# Tuning a nanobody against PyrR

The target is the bifunctional protein PyrR from Betaproteobacteria, or possibly one domain of it. The site in question combines a helical surface with nearby strands and loops, and the binder is a 122-residue nanobody.

Target sequence: MNLPNAENLIESLKNKINEMIDENTVLIGVQRGGELILQKILPSLGSAVATGSIDTSFYRDDFSSRGLKIKNKPSKIDTEINGKHIILIDDVFSSGRTVRAAMNEIFDYGRPDKITLAVLIDRNEQELPISPQICIEKISLSKNQHLELVLDENKKFTFQLKESHV

Starting nanobody: DVQLVESGGGSVQAGGSLRLSCAASGRTFDLLVMAWFRQAPGKEREFVVAINLVSGSGSYADSVKGRFTISVDNAKDTVYLQMNSLKPEDTAVYYCAALEDFEVNEEYIKYWGLGTQVTVSS

Structure prediction before any mutation:
């Protein structure tokens, strides 16, 4: 079972995001994987792009299999959102529930003109009418499998496949 | 936990150079940023430079831009601070810091080294 090369997928995602950013763009990473991706690519996109991060730990697709031990920090959006184009970045898209929660939180801060969802991997398991506008690769996995983007000991991105007991 | 050990401090004439090192050991997987702060006698500790361990990108205080360069060897969990064109005003104890977050806020810094003295003579 071969998982895709995470570094290659991140490079591809960076290139697609770079094609669409302008002065009205705000990049928001979904904690954890989306924030890590954002921080990796940000120097290539220029330091002028506004950024933020969102904690959706209670709405994660793997919440019931992982319990409550999640090391996330509070959401942080310190920039104006009204009238902006939000590019919402995440690592793996599954049911759409995590993304819906992230979008709800964005609207608590203001009224963006547009939200673009960009992910590395789409598992094609949507349970909501939500799909990524940007997806680098589609992968089919079993319902008890959870794919997570992590950093190795050399700070290189890899995917880790975990199985739940249910 | 994480231990930070600084080295490379010392005395140098104005215009000279020094290279500081900070080696991290222990549970370093969660570290995302490493930074240098300094404290001169009678002054508050101040930010000098930080490096994002994921991107390799550094950010510098205005007072050291163009003279100081930060780098990292993630395989060794070690950051380096090359200090060139040193001035007497750079005299301070230099502290290594590490964070499990990308925002460098002294209030949220989780790990500090013991510091290394840098003295610059005129």
């Amino acid at each position: 079972m071969n998982l895709p090369n995470a570094e290659n997928l991140i490079e591809s995602l960076k290139n697609k995001i770079n094609e669409m950013i302008d002065e009205n763009t705000v990049l928001i990473g979904v904690q954890r994987g989306g924030e890590l991706i954002l921080q990796k690519i940000l120097p290539s996109l220029g330091s002028a792009v506004a950024t933020g991060s969102i904690d959706t730990s209670f709405y994660r697709d793997d919440f019931s299999s992982r319990g409550l031990k999640i090391k996330n920090k509070p959401s942080k959006i310190d920039t104006e959102i009204n009238g902006k184009h939000i590019i919402l970045i995440d690592d793996v898209f599954s049911s759409g529930r995590t993304v819906r929660a992230a979008m709800n939180e964005i609207f608590d801060y203001g009224r963006p003109d547009k939200i673009t969802l960009a992910v590395l991997i789409d598992r094609n398991e949507q349970e909501l009418p939500i799909s990524p506008q940007i997806c680098i690769e589609k992968i089919s996995l079993s319902k008890n499998q959870h794919l997570e983007l992590v950093l190795d000991e050399n700070k290189k991105f890899t995917f880790q496949l975990k199985e739940s007991h249910v | 936990d994480v231990q930070l050990v600084e080295s490379g401090g010392g005395s140098v004439q104005a215009g000279g150079s020094l290279r500081l090192s900070c080696a991290a050991s222990g549970r370093t997987f969660d570290l995302l940023v490493m930074a240098w702060f300094r404290q001169a006698p009678g002054k508050e500790r101040e930010f000098v430079v930080a490096i994002n361990l994921v991107s390799g990108s550094g950010s510098y205080a205005d007072s050291v831009k163009g003279r100081f360069t930060i780098s990292v060897d993630n395989a060794k969990d070690t950051v380096y601070l090359q200090m060139n064109s040193l001035k007497p005003e750079d005299t301070a104890v230099y502290y290594c810091a590490a964070l499990e977050d990308f925002e460098v806020n002294e209030e949220y810094i989780k790990y500090w080294g013991l510091g290394t003295q840098v003295t610059v003579s005129s």

Residues are numbered sequentially along each chain, without an antibody numbering scheme. On PyrR, the helical part of the site includes Arg32, Glu35, Leu36, Gln39, Lys40 and Pro43. Strands contribute Leu151, Asp152, Lys155 and Phe157, and loops add Asn72 to Lys76 and Glu153.

Every structure and effect here is computed, with designs judged at the predicted interface, and nothing is measured. A script picks the mutations, and each candidate is compared with the parent sequence, the best design up to that point. Mutated residues always belong to the nanobody.

## p.Leu53Val and p.Asp101Leu

Leu53 in CDR2 rests against PyrR's Lys155. Asp101 in CDR3 forms a salt bridge with the target's Lys73 but sits near the like-charged Glu35.

Following these mutations, the target is predicted to be bound far worse than by the parent sequence. No reliable pose emerges. Valine may be too short to reach Lys155, and leucine cannot form the salt bridge, but the effects can't be separated.

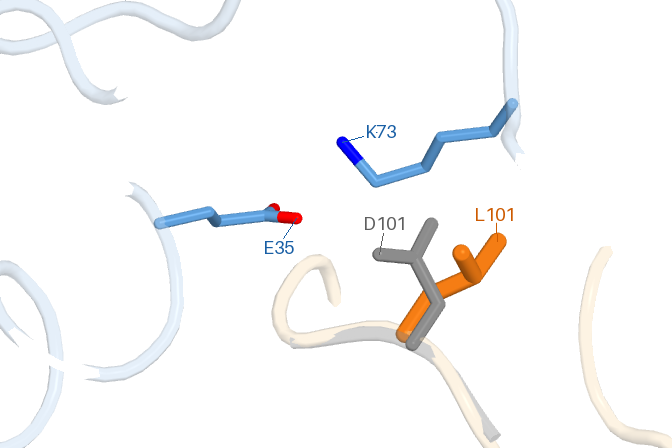
p.Asp101Leu overlaid on the parent pose near Glu35 and Lys73, with the old side chain gray, the new one orange and target residues blue. Each close-up shows one of several predicted models, with close polar atoms joined by dashes; the text goes by what most predictions agree on, which may be fewer bonds.

## p.Ser55Lys and p.Glu103Phe

Ser55 in CDR2 lies against the target's Pro43, while Glu103 in CDR3 pairs with its Lys76.

My guess, from the prediction, is that this pair greatly weakens binding. The nanobody's placement becomes uncertain. Phenylalanine gives up a charge pair, and the new lysine may be unwelcome near PyrR's Lys40.

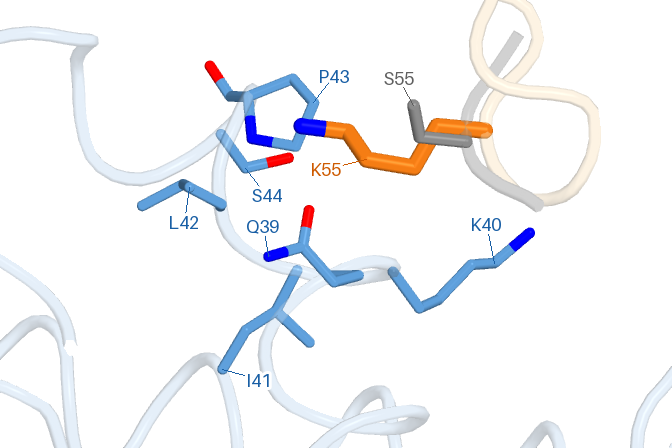
p.Ser55Lys overlaid on the parent pose, beside target residues Gln39 to Ser44.

## p.Phe102Ala and p.Glu103Arg

Phe102 in CDR3 covers Glu35, Leu36 and Gln39 on the target helix, and Glu103 bridges to Lys76.

Computed for this candidate: much weaker binding, with no dependable pose. Alanine removes a broad packing surface and arginine brings positive charge toward a lysine, so either could be responsible.

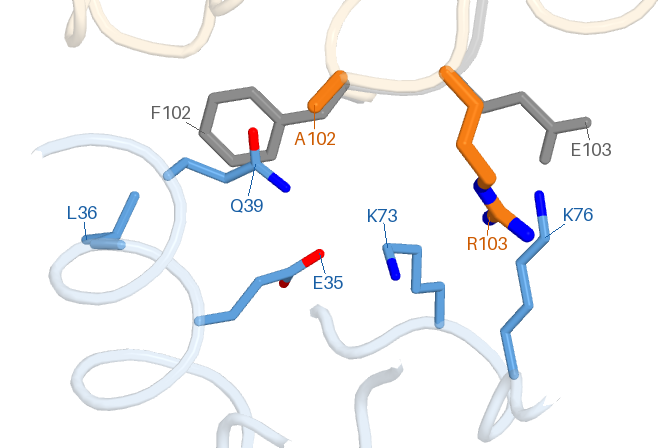
p.Phe102Ala and p.Glu103Arg overlaid on the parent pose, near the target's Glu35, Leu36, Gln39 and Lys76.

## p.Phe29Asn and p.Leu32Val

In CDR1, Phe29 leans on PyrR's Glu153 and makes a backbone hydrogen bond to Lys155. Leu32 grazes the target's Leu36 and Leu151.

With the parent sequence as the baseline, these mutations raise predicted affinity, and both carry forward. Asn29 keeps the backbone bond, and Val32 brushes the same leucines plus the target's Arg32. The nanobody's Asp30 gains a backbone hydrogen bond to Arg32, while its Ser57 loses contact with Pro43. Smaller side chains may let CDR1 settle more comfortably.

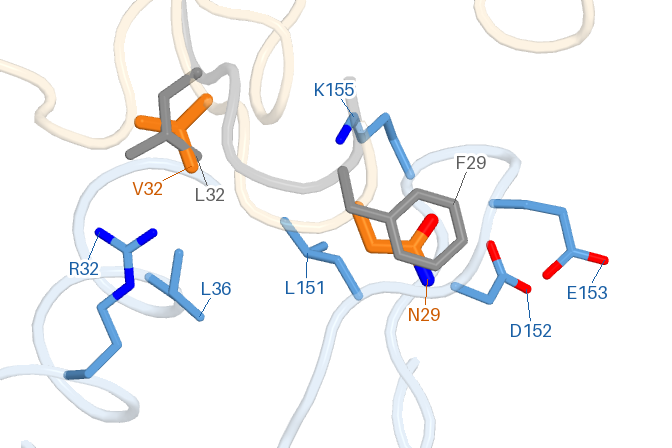
p.Phe29Asn and p.Leu32Val with the target's Arg32, Leu36, Leu151, Glu153 and Lys155.

## p.Val32Ala and p.Val54Ile

Val32 makes the light contacts just described, and Val54 in CDR2 nestles against PyrR's Lys40 and Phe157.

After this pair, the model expects the target to be bound worse than by the parent sequence. Ile54 additionally reaches Leu36 and Gln39, but Ala32 has no lasting contact, and the nanobody's Leu31 loses its backbone bond to Lys155. Extra packing in CDR2 apparently fails to offset a looser CDR1.

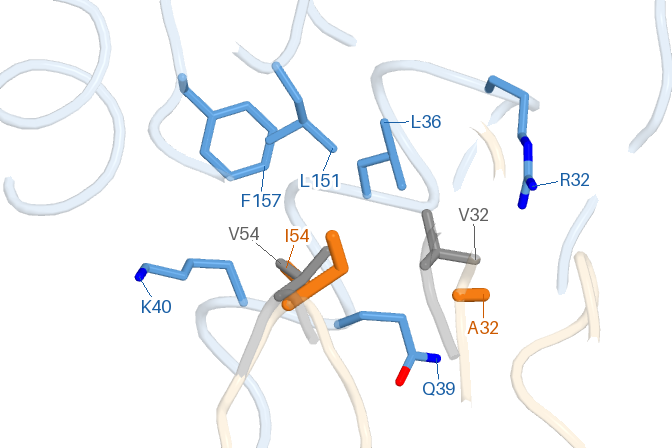
p.Val54Ile and p.Val32Ala among the target's Arg32, Leu36, Gln39, Lys40, Leu151 and Phe157.

## p.Leu31Ile and p.Tyr108Asn

Leu31 in CDR1 bonds to PyrR's Lys155 through the backbone. Tyr108 in CDR3 only skims the target's Asn72.

My guess, going by the model, is that these mutations sharply weaken binding. The complex can't be placed with confidence. The contacts don't explain so large a loss, though the tyrosine might help hold CDR3 in shape.

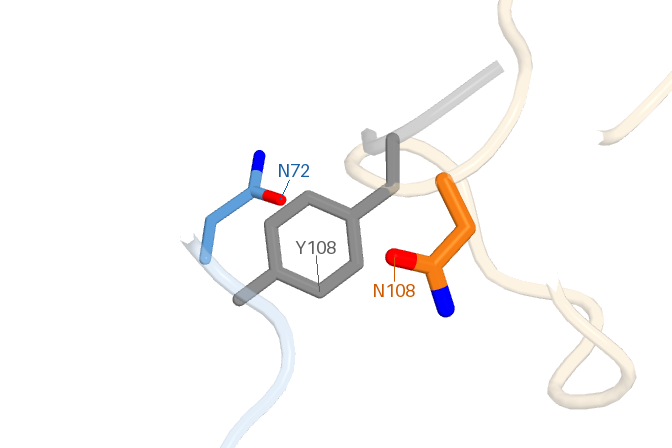
p.Tyr108Asn overlaid on the parent pose, near the target's Asn72.

## p.Phe102Ile and p.Glu103Met

Phe102 sits on the target helix, while Glu103 both touches Lys76 and pairs with its charge.

Computed for these mutations: far weaker binding and no trustworthy pose. Both replacements are hydrophobic, but isoleucine lacks the ring's flat face and methionine lacks the charge, and either loss may matter.

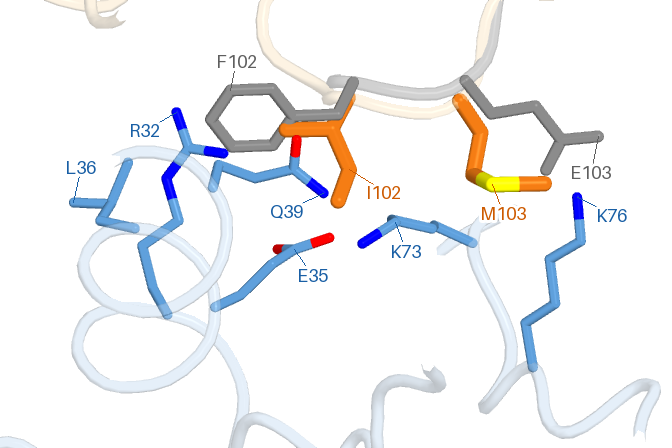
p.Phe102Ile and p.Glu103Met overlaid on the parent pose, near the target's Glu35, Leu36, Gln39 and Lys76.

## p.Phe102Tyr and p.Tyr108Trp

Both positions stay aromatic here: Phe102, against PyrR's Glu35, Leu36 and Gln39, and Tyr108, at the fringe by Asn72.

Relative to the parent sequence, the pair lowers predicted affinity a great deal, leaving the pose unresolved. There may be no room for an added hydroxyl at 102, or the bulkier tryptophan may distort the loop.

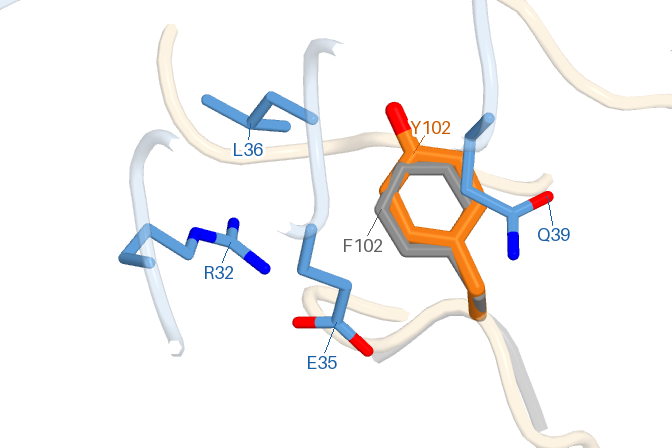
p.Phe102Tyr overlaid on the parent pose, with the target's Arg32, Glu35, Leu36 and Gln39.

## p.Leu53Met and p.Phe102Met

Leu53 contacts the target's Lys155, and Phe102 its helix.

With methionine at both positions, the target is expected to be bound far worse than by the parent sequence. No convincing arrangement appears. Methionine is greasy but flexible, so these spots may need a particular shape as well as hydrophobicity.

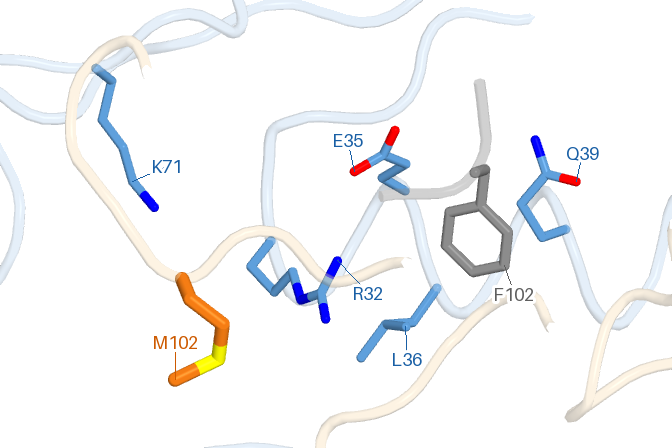
p.Phe102Met overlaid on the parent pose, near the target's Arg32, Glu35, Leu36, Gln39 and Lys71.

## p.Leu53Arg and p.Ser55Gly

Both mutations fall in CDR2, where Leu53 meets PyrR's Lys155 and Ser55 meets Pro43.

My reading of the prediction is that they weaken binding severely. The pose is again unreliable. Arginine beside a lysine invites repulsion, although the shared feature of all three position 53 variants is simply the loss of leucine.

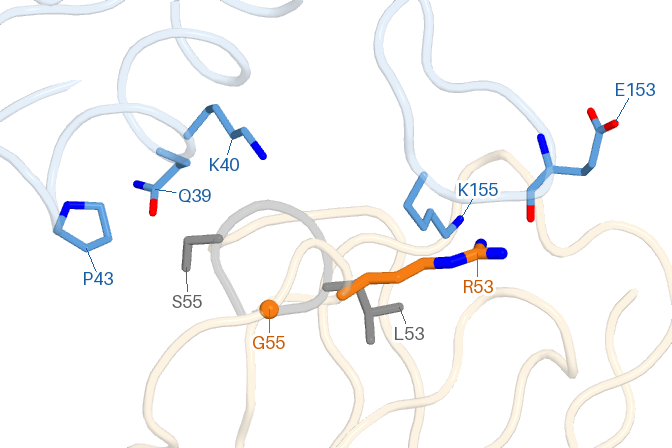
p.Ser55Gly and p.Leu53Arg overlaid on the parent pose, near the target's Gln39, Lys40, Pro43, Glu153 and Lys155.

## p.Asp30Asn and p.Ser55Gly

Asp30 in CDR1 has a backbone hydrogen bond to the target's Arg32, and Ser55 still rests on Pro43.

Computed for this pair: tighter binding, so it becomes the parent sequence. Asn30 retains the bond, which evidently needs no negative charge. Gly55 lightly touches Gln39 and Pro43, and the nanobody's Val54 now also reaches Gln39, perhaps because glycine lets the loop move closer. Since glycine is tolerated here, p.Leu53Arg looks the likelier culprit in the previous candidate.

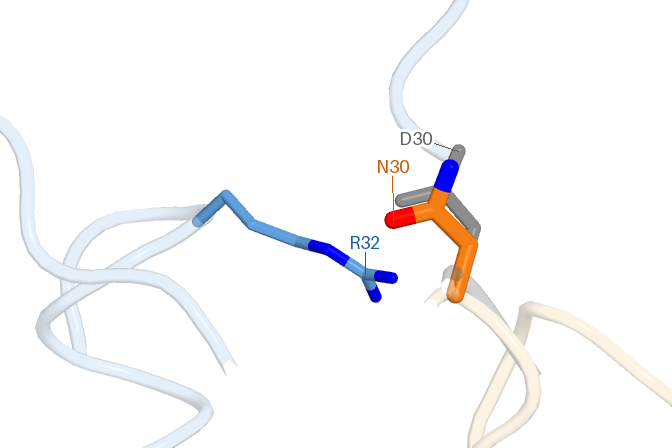
p.Asp30Asn beside the target's Arg32.

## p.Leu31Ile and p.Ser57Thr

Leu31 holds its backbone bond to PyrR's Lys155, while Ser57 in CDR2 has no persistent target contact.

Against the parent sequence, these mutations keep predicted affinity near baseline and are not adopted. Ile31 preserves the bond, Thr57 meets Pro43, and Asp101 regains its salt bridge to Lys73, but Leu53 slips off Lys155. Gains and losses may cancel. Tolerance of Ile31 casts suspicion on p.Tyr108Asn in the earlier pairing, though the background differs.

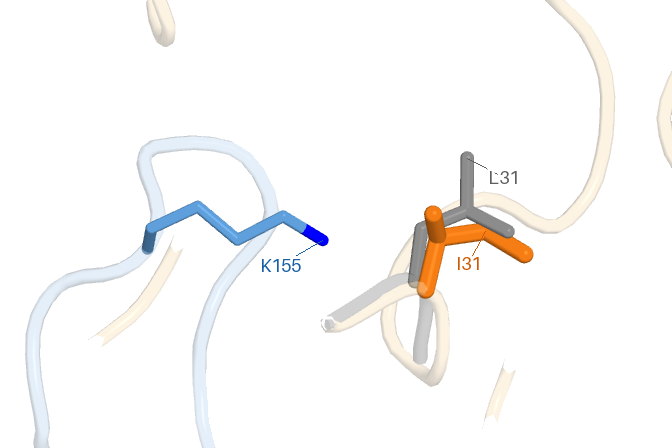
p.Leu31Ile beside the target's Lys155.

## p.Leu31Glu and p.Phe102Asn

Leu31 links CDR1 to the target's Lys155, and Phe102 links CDR3 to its helix.

Following these polar substitutions, the target is modelled as bound far worse than by the parent sequence. No clear pose forms. Glutamate could in principle make the same backbone bond, whereas asparagine can hardly replace a ring against Leu36, so I suspect position 102.

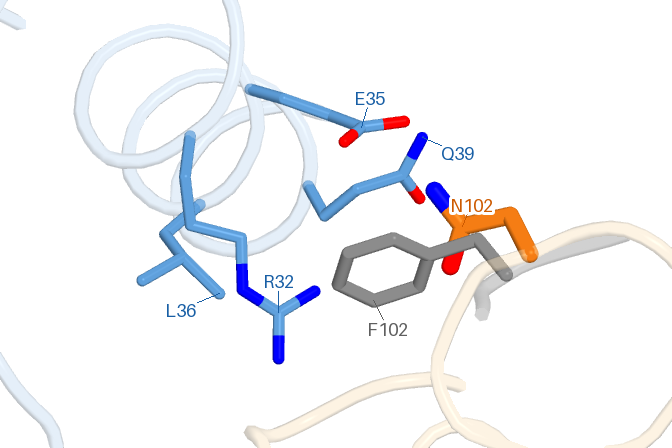
p.Phe102Asn overlaid on the parent pose, with the target's Arg32, Glu35, Leu36 and Gln39.

## p.Ser57Thr and p.Asp101Val

Ser57 remains out of steady contact. Asp101 touches PyrR's Lys73, without a salt bridge in this parent.

My guess, based on the computation, is that the pair strengthens binding, and both mutations are kept. Thr57 grazes Pro43 and Val101 has no regular target contact, so new contacts explain little. Removing an acid near Glu35 may help, or valine may stabilize CDR3. In hindsight, the first candidate's loss may owe more to p.Leu53Val than to the missing aspartate.

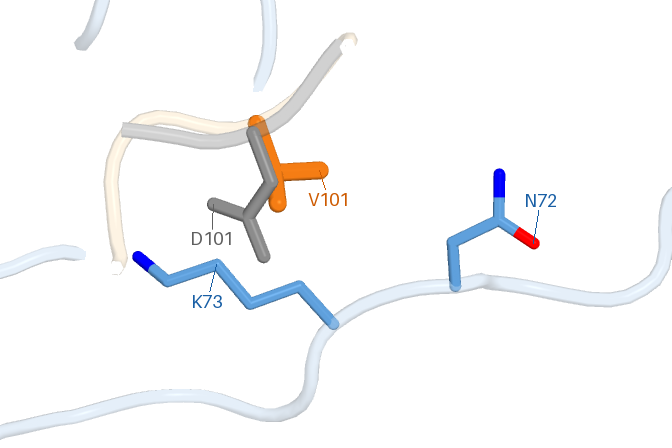
p.Asp101Val near the target's Asn72 and Lys73.

## p.Gly55Glu and p.Phe102Ile

Gly55 lies lightly against PyrR's Gln39 and Pro43, and Phe102 spans Glu35, Leu36 and Gln39.

Computed for this candidate: much weaker binding, without a credible pose. Glutamate may crowd the CDR2 turn, but isoleucine at 102 has now fared badly with two different partners, which points toward the missing ring.

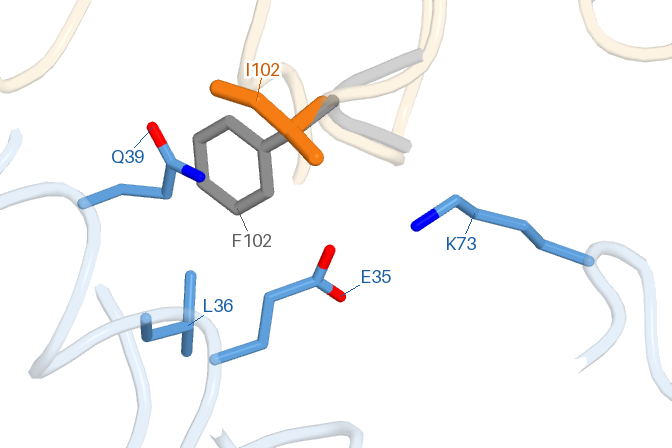
p.Phe102Ile overlaid on the parent pose, with the target's Glu35, Leu36, Gln39 and Lys73.

## p.Thr28Ile and p.Tyr108Arg

Thr28 in CDR1 makes a backbone hydrogen bond to the target's Lys155, while Tyr108 brushes Asn72 and Pro74.

Taking the parent sequence as the baseline, these mutations steeply lower predicted affinity. The nanobody shifts, and neither new residue keeps a stable contact. Asn29 loses its bond to Lys155 and Leu53 its packing there. Either mutation might unsettle a loop enough to release that lysine.

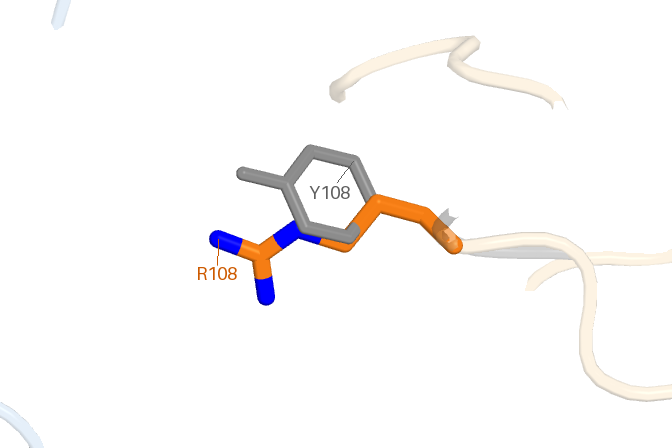
p.Tyr108Arg with the old binder overlaid on the new pose, and no target residue close enough to draw.

## The best design

The overall best carries p.Phe29Asn, p.Asp30Asn, p.Leu32Val, p.Ser55Gly, p.Ser57Thr and p.Asp101Val. It is predicted to bind far better than the starting nanobody, with a confidently modelled interface.

Final nanobody: DVQLVESGGGSVQAGGSLRLSCAASGRTNNLVVMAWFRQAPGKEREFVVAINLVGGTGSYADSVKGRFTISVDNAKDTVYLQMNSLKPEDTAVYYCAALEVFEVNEEYIKYWGLGTQVTVSS

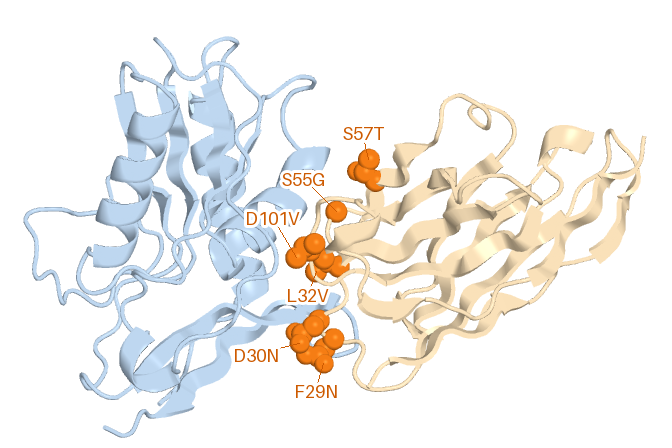
The final complex, with PyrR pale blue, the nanobody pale orange and side chains that differ from the start as orange spheres.

## What PyrR wants from a binder

The predictions favor a binder that holds both Lys155 and the helical surface. Nanobody positions 28, 29 and 31 make backbone hydrogen bonds to Lys155, while Asn30 and Glu100 make them to Arg32. Loop shape seems to matter most here: asparagine suits 29 and 30, valine suits 32, and leucine or isoleucine fits 31.

Side chains carry the rest. The models favor the nanobody's Asn52 hydrogen bonding to Gln39, Leu53 against Lys155, a compact Val54 against Gln39, Lys40 and Phe157, and the Phe102 ring across Glu35, Leu36 and Gln39. Around these, they favor glycine at 55, threonine at 57 and an uncharged valine at 101.

They disfavor replacing Leu53, Phe102, Glu103 or Tyr108, although the last two are not prominent contacts in the final model. Long charged side chains at 55 also look risky, as does anything that loosens CDR1 from Lys155. Because every mutation came with a partner, these preferences are inferences from patterns, with the most repeated support for keeping Phe102.